# Exploring a minibinder's interface with a Leptospira DUF4180 protein

The starting design was an 86-residue helical minibinder that laid its second and third helices against a DUF4180 domain-containing protein from Leptospira. Every structure and binding outcome here came from computation, with nothing measured experimentally.

Target sequence: MIFEELDSEKGPISFLKEDDYIIQDKDSFFDLIYSASSDTIAVHSSHFPEHFFDLKTGFAGEIFQKITNYQKRFIVLGDYSNIPSKSFKDLIYETNKNGKVIFVETLAEAIRLLK

Starting binder: MPGVEKTLKELMDAAEKLEALIDPKNEPAMELVQRLKNRIDEFHAKYLKSEAEGSDDVNEKVFRQFVQMAQNILKDLKKLIIEAAQ

Computed backbone of the complex, before any changes:
Amino acid sequence: MIFEELDSEKGPISFLKEDDYIIQDKDSFFDLIYSASSDTIAVHSSHFPEHFFDLKTGFAGEIFQKITNYQKRFIVLGDYSNIPSKSFKDLIYETNKNGKVIFVETLAEAIRLLK
Amino acid sequence: MPGVEKTLKELMDAAEKLEALIDPKNEPAMELVQRLKNRIDEFHAKYLKSEAEGSDDVNEKVFRQFVQMAQNILKDLKKLIIEAAQ
Repeated sequence: MIFEELDSEKGPISFLKEDDYIIQDKDSFFDLIYSASSDTIAVHSSHFPEHFFDLKTGFAGEIFQKITNYQKRFIVLGDYSNIPSKSFKDLIYETNKNGKVIFVETLAEAIRLLK
Repeated sequence: MPGVEKTLKELMDAAEKLEALIDPKNEPAMELVQRLKNRIDEFHAKYLKSEAEGSDDVNEKVFRQFVQMAQNILKDLKKLIIEAAQ
């Protein structure tokens, strides 16, 4: 699995550069975070399947619980300007405030929000 | 490939030593140690199959990547145990 290792003012970040990796389930998420060298992992939103963004599936909730349980920080880079789901918009607002799971367009903005 | 089974045994021994230190109520640490032990057993089975078939499925690169992942898990497991004791 291929990562770009970045230094930031908020600590090191492992940025996933393997374009075809898909986070299908808990096991693929586990493999991702433990293949990374840093405790802060960044991916593009395209690495998640559609059911991640459908909160009724519970998949996003499981991922957030694992991030907390294993003391990680996680960045999902994507275009969130036109989200039709109010519940996903509200989730993003709350997780971005918490600063451990961040949904934004740019890595620079994600670094500003990291806690 | 020399040393694979010795290394896997050392990783399993390390996992078992840490498991003995985990408070059963520490669910994150318990889950993590079980995932590690399962992955070691799965890799060992994959290695034995590769050897029996004469395949290159478990080559030096694959083995090094697995060891690195296992070491990353062991590091986080130690953190989870220490934090729970505080």

The binder's Leu32, Met69 and Ile73 covered an aromatic patch formed by the target's Phe30, Tyr34 and Tyr70. Around it, binder Glu31 and Asp76 paired with target Lys66 and Lys72, while binder Arg35 and Arg39 paired with target Asp27 and Asp31. Each step made substitutions in the best binder so far, called the template, and was compared with it.

## Step 1: Asp76→Tyr + Leu80→Gln

Predicted binding was much weaker with Asp76→Tyr + Leu80→Gln, and no reliable pose emerged. On helix 3, Asp76 had hydrogen-bonded to target Tyr34 and paired with target Lys72, while Leu80 grazed target Tyr70. Losing the charge pair may have contributed.

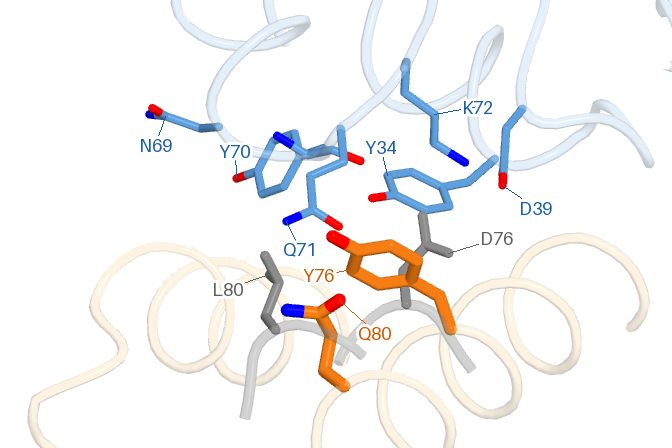
Asp76→Tyr + Leu80→Gln, with old side chains gray, new ones orange, and target residues including Tyr34, Tyr70 and Lys72 blue. The close-ups each come from a single predicted structure, whose polar contacts are dashed; the description keeps to bonds found in a majority of the models.

## Step 2: Glu31→Trp + Lys75→Tyr

Glu31→Trp + Lys75→Tyr left computed binding essentially unchanged and was not kept. Position 31, on helix 2, traded its salt bridge and hydrogen bond for packing against target Phe30, Lys66 and Tyr70, perhaps an even exchange. Neither side chain at 75 made lasting contact.

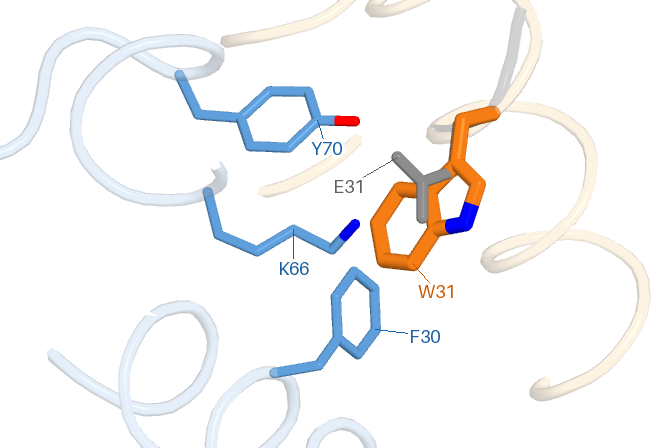
Glu31→Trp beside target Phe30, Lys66 and Tyr70.

## Step 3: Leu32→Tyr + Arg39→Leu

With Leu32→Tyr + Arg39→Leu, predicted affinity was lower. The binder shifted pose: Tyr32 only brushed target Gln71, and Leu39 lay against target Tyr70, whereas arginine had paired with target Asp31. Extra bulk or the missing charge could have displaced helix 2.

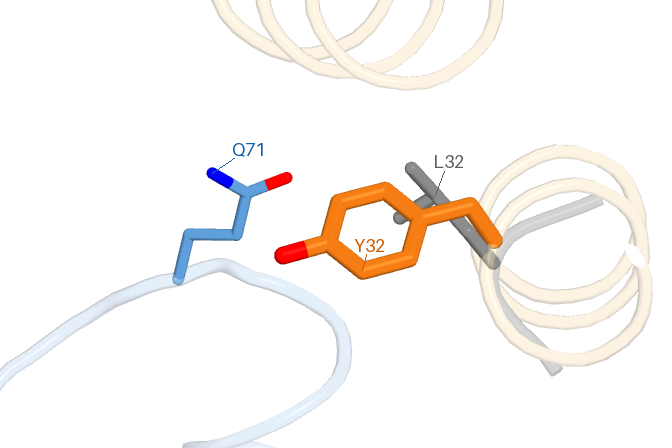
Leu32→Tyr near target Gln71, with the old binder overlaid on the new pose.

## Step 4: Asn72→Ile + Asp76→Phe

Computed binding went down sharply for Asn72→Ile + Asp76→Phe, which could not be placed with confidence. Asn72, on helix 3, had hydrogen-bonded to the target backbone at Tyr34 and Ala36. Hydrophobic replacements can supply neither those bonds nor Asp76's salt bridge, a likely reason for the drop.

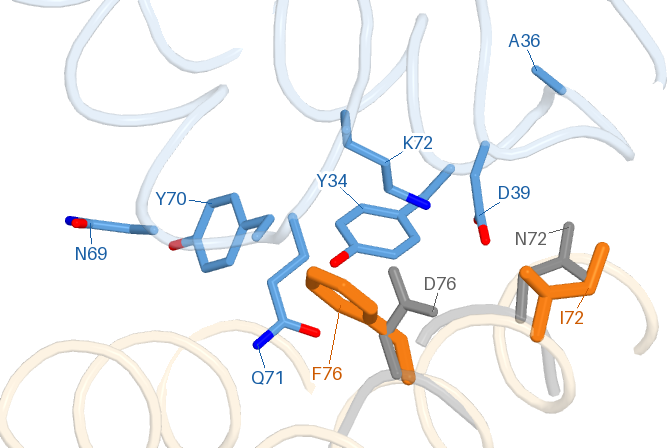
Asn72→Ile + Asp76→Phe overlaid on the earlier pose, near target Tyr34, Ala36 and Lys72.

## Step 5: Leu32→Trp + Met69→Val

Leu32→Trp + Met69→Val made predicted binding far weaker and left the pose uncertain. Leu32 had nestled among the target's aromatic rings, and Met69 had rested on target Tyr34. Tryptophan may have been too large, or valine too short and too unfavorable in a helix.

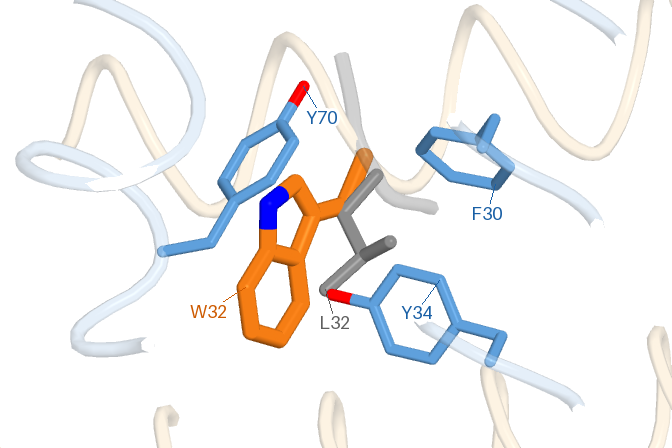
Leu32→Trp with target Phe30, Tyr34 and Tyr70.

## Step 6: Glu31→Gln + Arg39→Tyr

Predicted affinity was lower after Glu31→Gln + Arg39→Tyr. These positions still reached target Lys66 and Asp31, respectively, but hydrogen bonds replaced the salt bridges, and position 31 lost its bond to target Tyr70. Charge seemed to offer something that polarity alone did not.

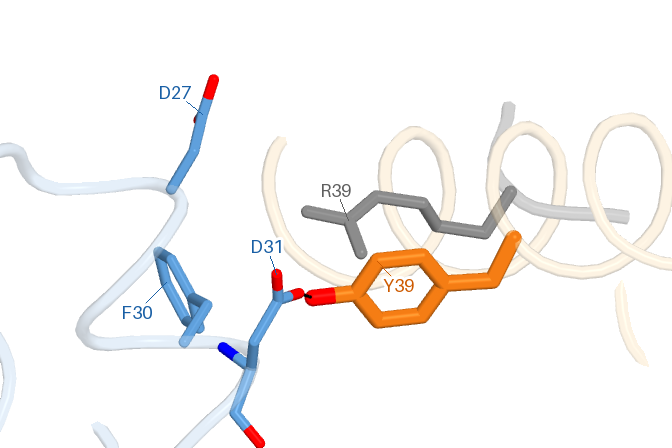
Arg39→Tyr beside target Asp27, Phe30 and Asp31.

## Step 7: Arg35→Trp + Arg64→Lys

Arg35→Trp + Arg64→Lys made predicted binding much stronger, and both substitutions entered the template. On helix 2, Arg35 had paired with target Asp27 and touched Phe30, but sat near the target's positive Lys26 and Lys66. Trp35 hydrogen-bonded to target Asp27 and spread across Asp27, Phe30 and Asp31. Broader packing without charge repulsion plausibly explains the gain. Position 64 made no lasting contact, though its contribution was not tested separately.

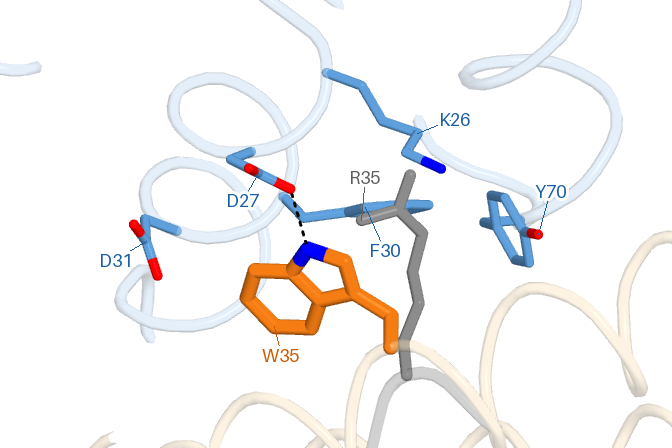
Arg35→Trp among target Lys26, Asp27, Phe30 and Asp31.

## Step 8: Glu31→Trp + Leu80→Ser

Against the new template, Glu31→Trp + Leu80→Ser gave much lower predicted affinity and no dependable pose. Glu31 had been pairing with target Lys26 and Lys66, and Leu80 leaning on target Tyr70. Since Trp31 was tolerated in step 2, the cause may have been the small, polar serine or crowding beside the newly installed Trp35.

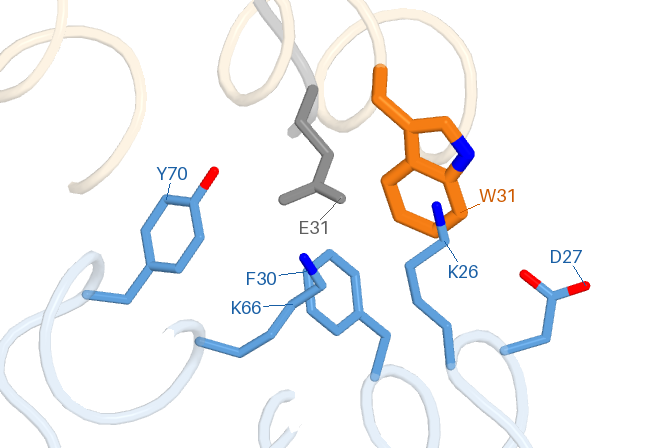
Glu31→Trp near target Lys26, Phe30, Lys66 and Tyr70.

## Step 9: Arg39→Met + Asp76→Thr

Arg39→Met + Asp76→Thr sent computed binding far down, with no convincing placement. Both replacements were neutral, so the salt bridges to target Asp31 and Lys72 could no longer form, probably loosening both contacting helices at once.

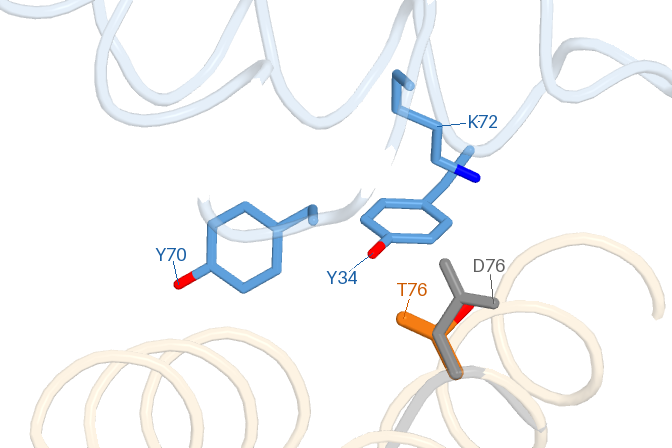
Asp76→Thr overlaid on the earlier pose, with target Tyr34, Tyr70 and Lys72.

## Step 10: Trp35→Met + Gln65→Met

Predicted binding was weaker with Trp35→Met + Gln65→Met. Of tryptophan's target partners, Met35 retained only Phe30, suggesting that a flexible chain covered this surface less well than a broad ring. Binder Met65 settled against target Met1, which glutamine had only grazed, but this evidently did not compensate.

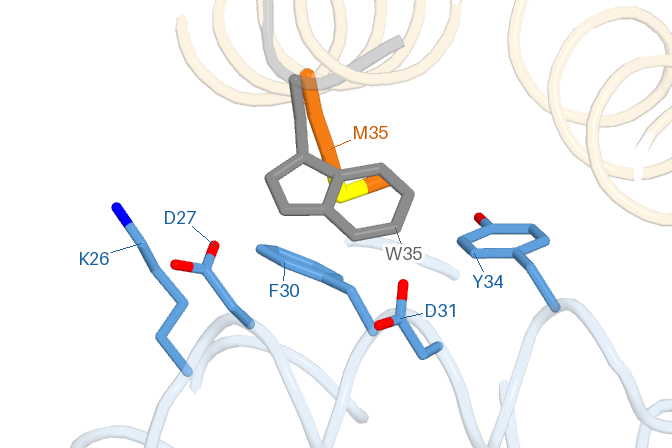
Trp35→Met beside target Asp27, Phe30 and Asp31.

## Step 11: Pro28→Trp + Met69→Asn

For Pro28→Trp + Met69→Asn, predicted affinity was far lower. Trp28, on helix 2, kept proline's contacts and reached target Gln65, while the binder's new Asn69 added a hydrogen bond to target Ser35. Elsewhere, hydrogen bonds from binder Asn72 to the target's Tyr34 backbone and from binder Lys79 to target Gln71 disappeared. These mixed changes do not readily explain so large a loss.

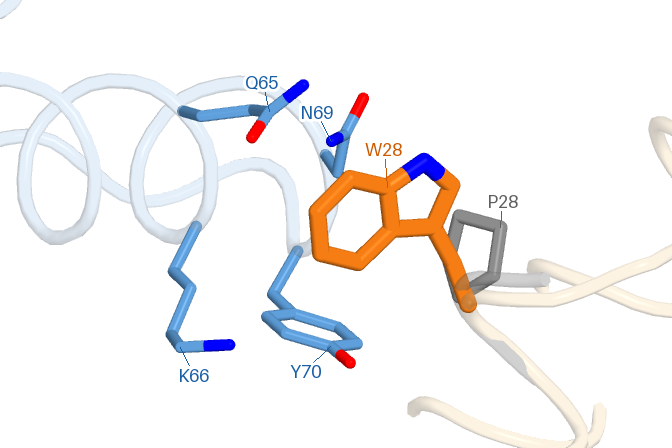
Pro28→Trp with target Gln65, Asn69 and Tyr70.

## Step 12: Trp35→Tyr + Asp76→Glu

Computed binding went down steeply with Trp35→Tyr + Asp76→Glu. Tyr35 still lay on target Phe30 and hydrogen-bonded to target Asp27 and Asp31. Glu76 touched target Tyr34 but lost both the hydrogen bond to it and the salt bridge to target Lys72. Length may therefore matter alongside charge at 76, although the smaller ring at 35 could share the blame.

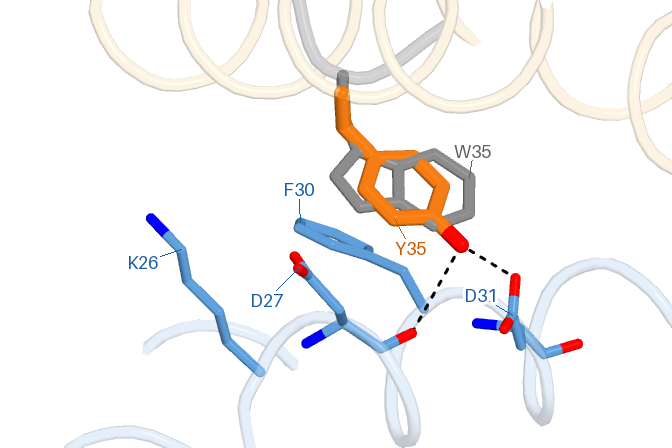
Trp35→Tyr near target Asp27, Phe30 and Asp31.

## Step 13: Pro28→Asp + Leu80→Asp

Pro28→Asp + Leu80→Asp led to much weaker predicted binding. Asp28 gained hydrogen bonds to target Gln65 and Asn69, but both positions gave up close packing against target Tyr70. That ring probably suits nonpolar neighbors better than carboxylates, which are costly to remove from water.

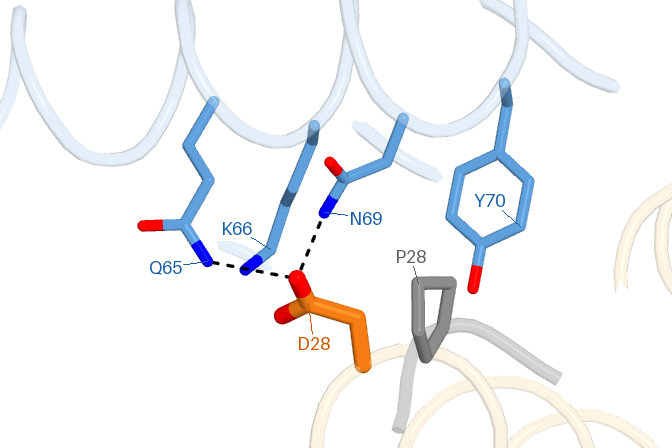
Pro28→Asp beside target Gln65, Asn69 and Tyr70.

## Step 14: Leu32→His + Asp76→Pro

Predicted affinity was much lower for Leu32→His + Asp76→Pro, and the pose was unresolved. Histidine put a polar ring where leucine had met target Tyr34 and Tyr70. Proline removed Asp76's carboxylate and may also have bent helix 3.

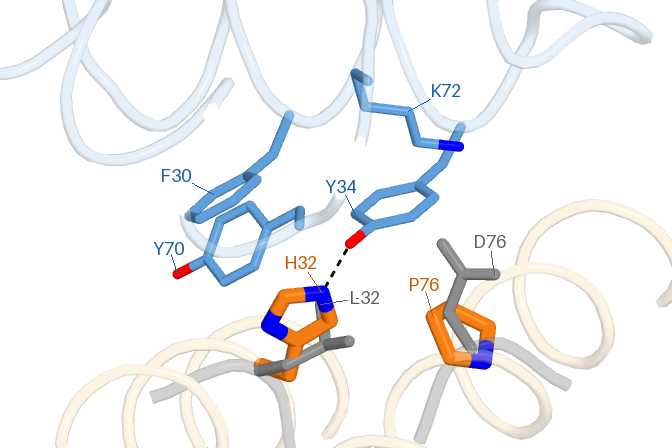
Leu32→His + Asp76→Pro with target Phe30, Tyr34, Tyr70 and Lys72.

## Step 15: Glu5→Asp + Ile73→Ala

Computed binding went up with Glu5→Asp + Ile73→Ala, and this variant became the template. Ala73, on helix 3, still touched target Tyr34. Binder Leu32 regained target Phe30, and Trp35 reached target Tyr34 while moving its hydrogen bond from target Asp27 to Asp31. Binder Glu31 lost its bond to target Tyr70. The smaller alanine may have let its neighbors settle closer, but an effect from position 5, away from the interface on helix 1, cannot be excluded.

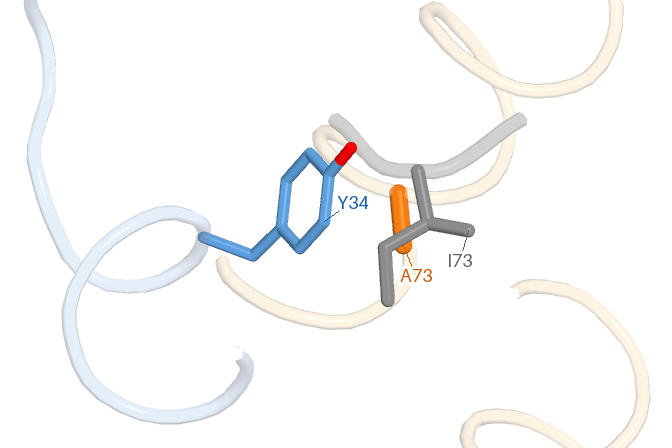
Ile73→Ala against target Tyr34.

## Step 16: Glu31→Phe + Glu83→Asp

Glu31→Phe + Glu83→Asp gave weaker predicted binding. Phe31 gave up the salt bridges to target Lys26 and Lys66 and only skimmed target Phe30 and Tyr70. Asp83 preserved helix 3's hydrogen bond to target Gln71, making position 31 the likelier cause.

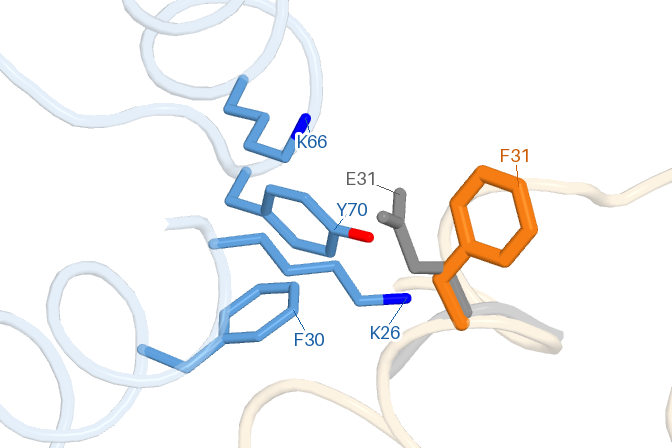
Glu31→Phe near target Lys26, Phe30, Lys66 and Tyr70.

## What this target wants from a binder

The best design came from step 15 and carried Glu5→Asp + Arg35→Trp + Arg64→Lys + Ile73→Ala. Its interface was confidently modelled, and its predicted binding was much stronger than the starting design's.

Final binder: MPGVDKTLKELMDAAEKLEALIDPKNEPAMELVQWLKNRIDEFHAKYLKSEAEGSDDVNEKVFKQFVQMAQNALKDLKKLIIEAAQ

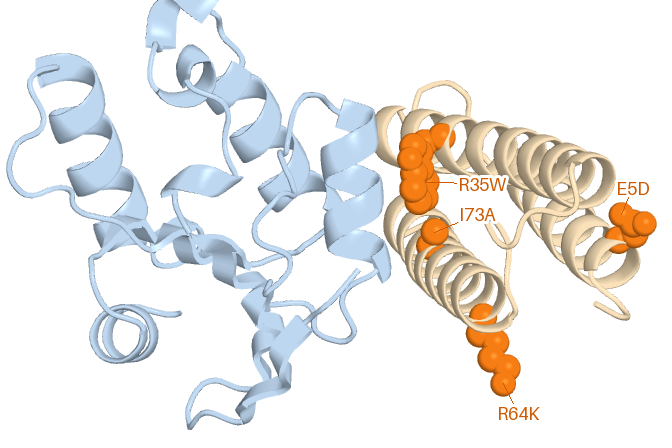
The final complex, with the target pale blue, the binder pale orange, and side chains changed from the start as orange spheres.

Because substitutions came in pairs, preferences at single positions remain inferences. Over the target's aromatic patch, the predictions favor a broad tryptophan at binder position 35, a medium-sized leucine at 32 and a small alanine at 73. Nonpolar Pro28 and Leu80 cover target Tyr70, and Met69 rests on target Tyr34.

Around that patch, they favor matched polar groups: binder Glu31 for target Lys26 and Lys66, Arg39 for target Asp31, Asn72 for the target backbone, and a short, acidic Asp76 for target Tyr34 and Lys72. Every pair that replaced Asp76 had much lower predicted affinity. The predictions also discourage rings at 32, positive charge at 35, polar side chains at 80, and giving up a salt bridge without substantial packing in return.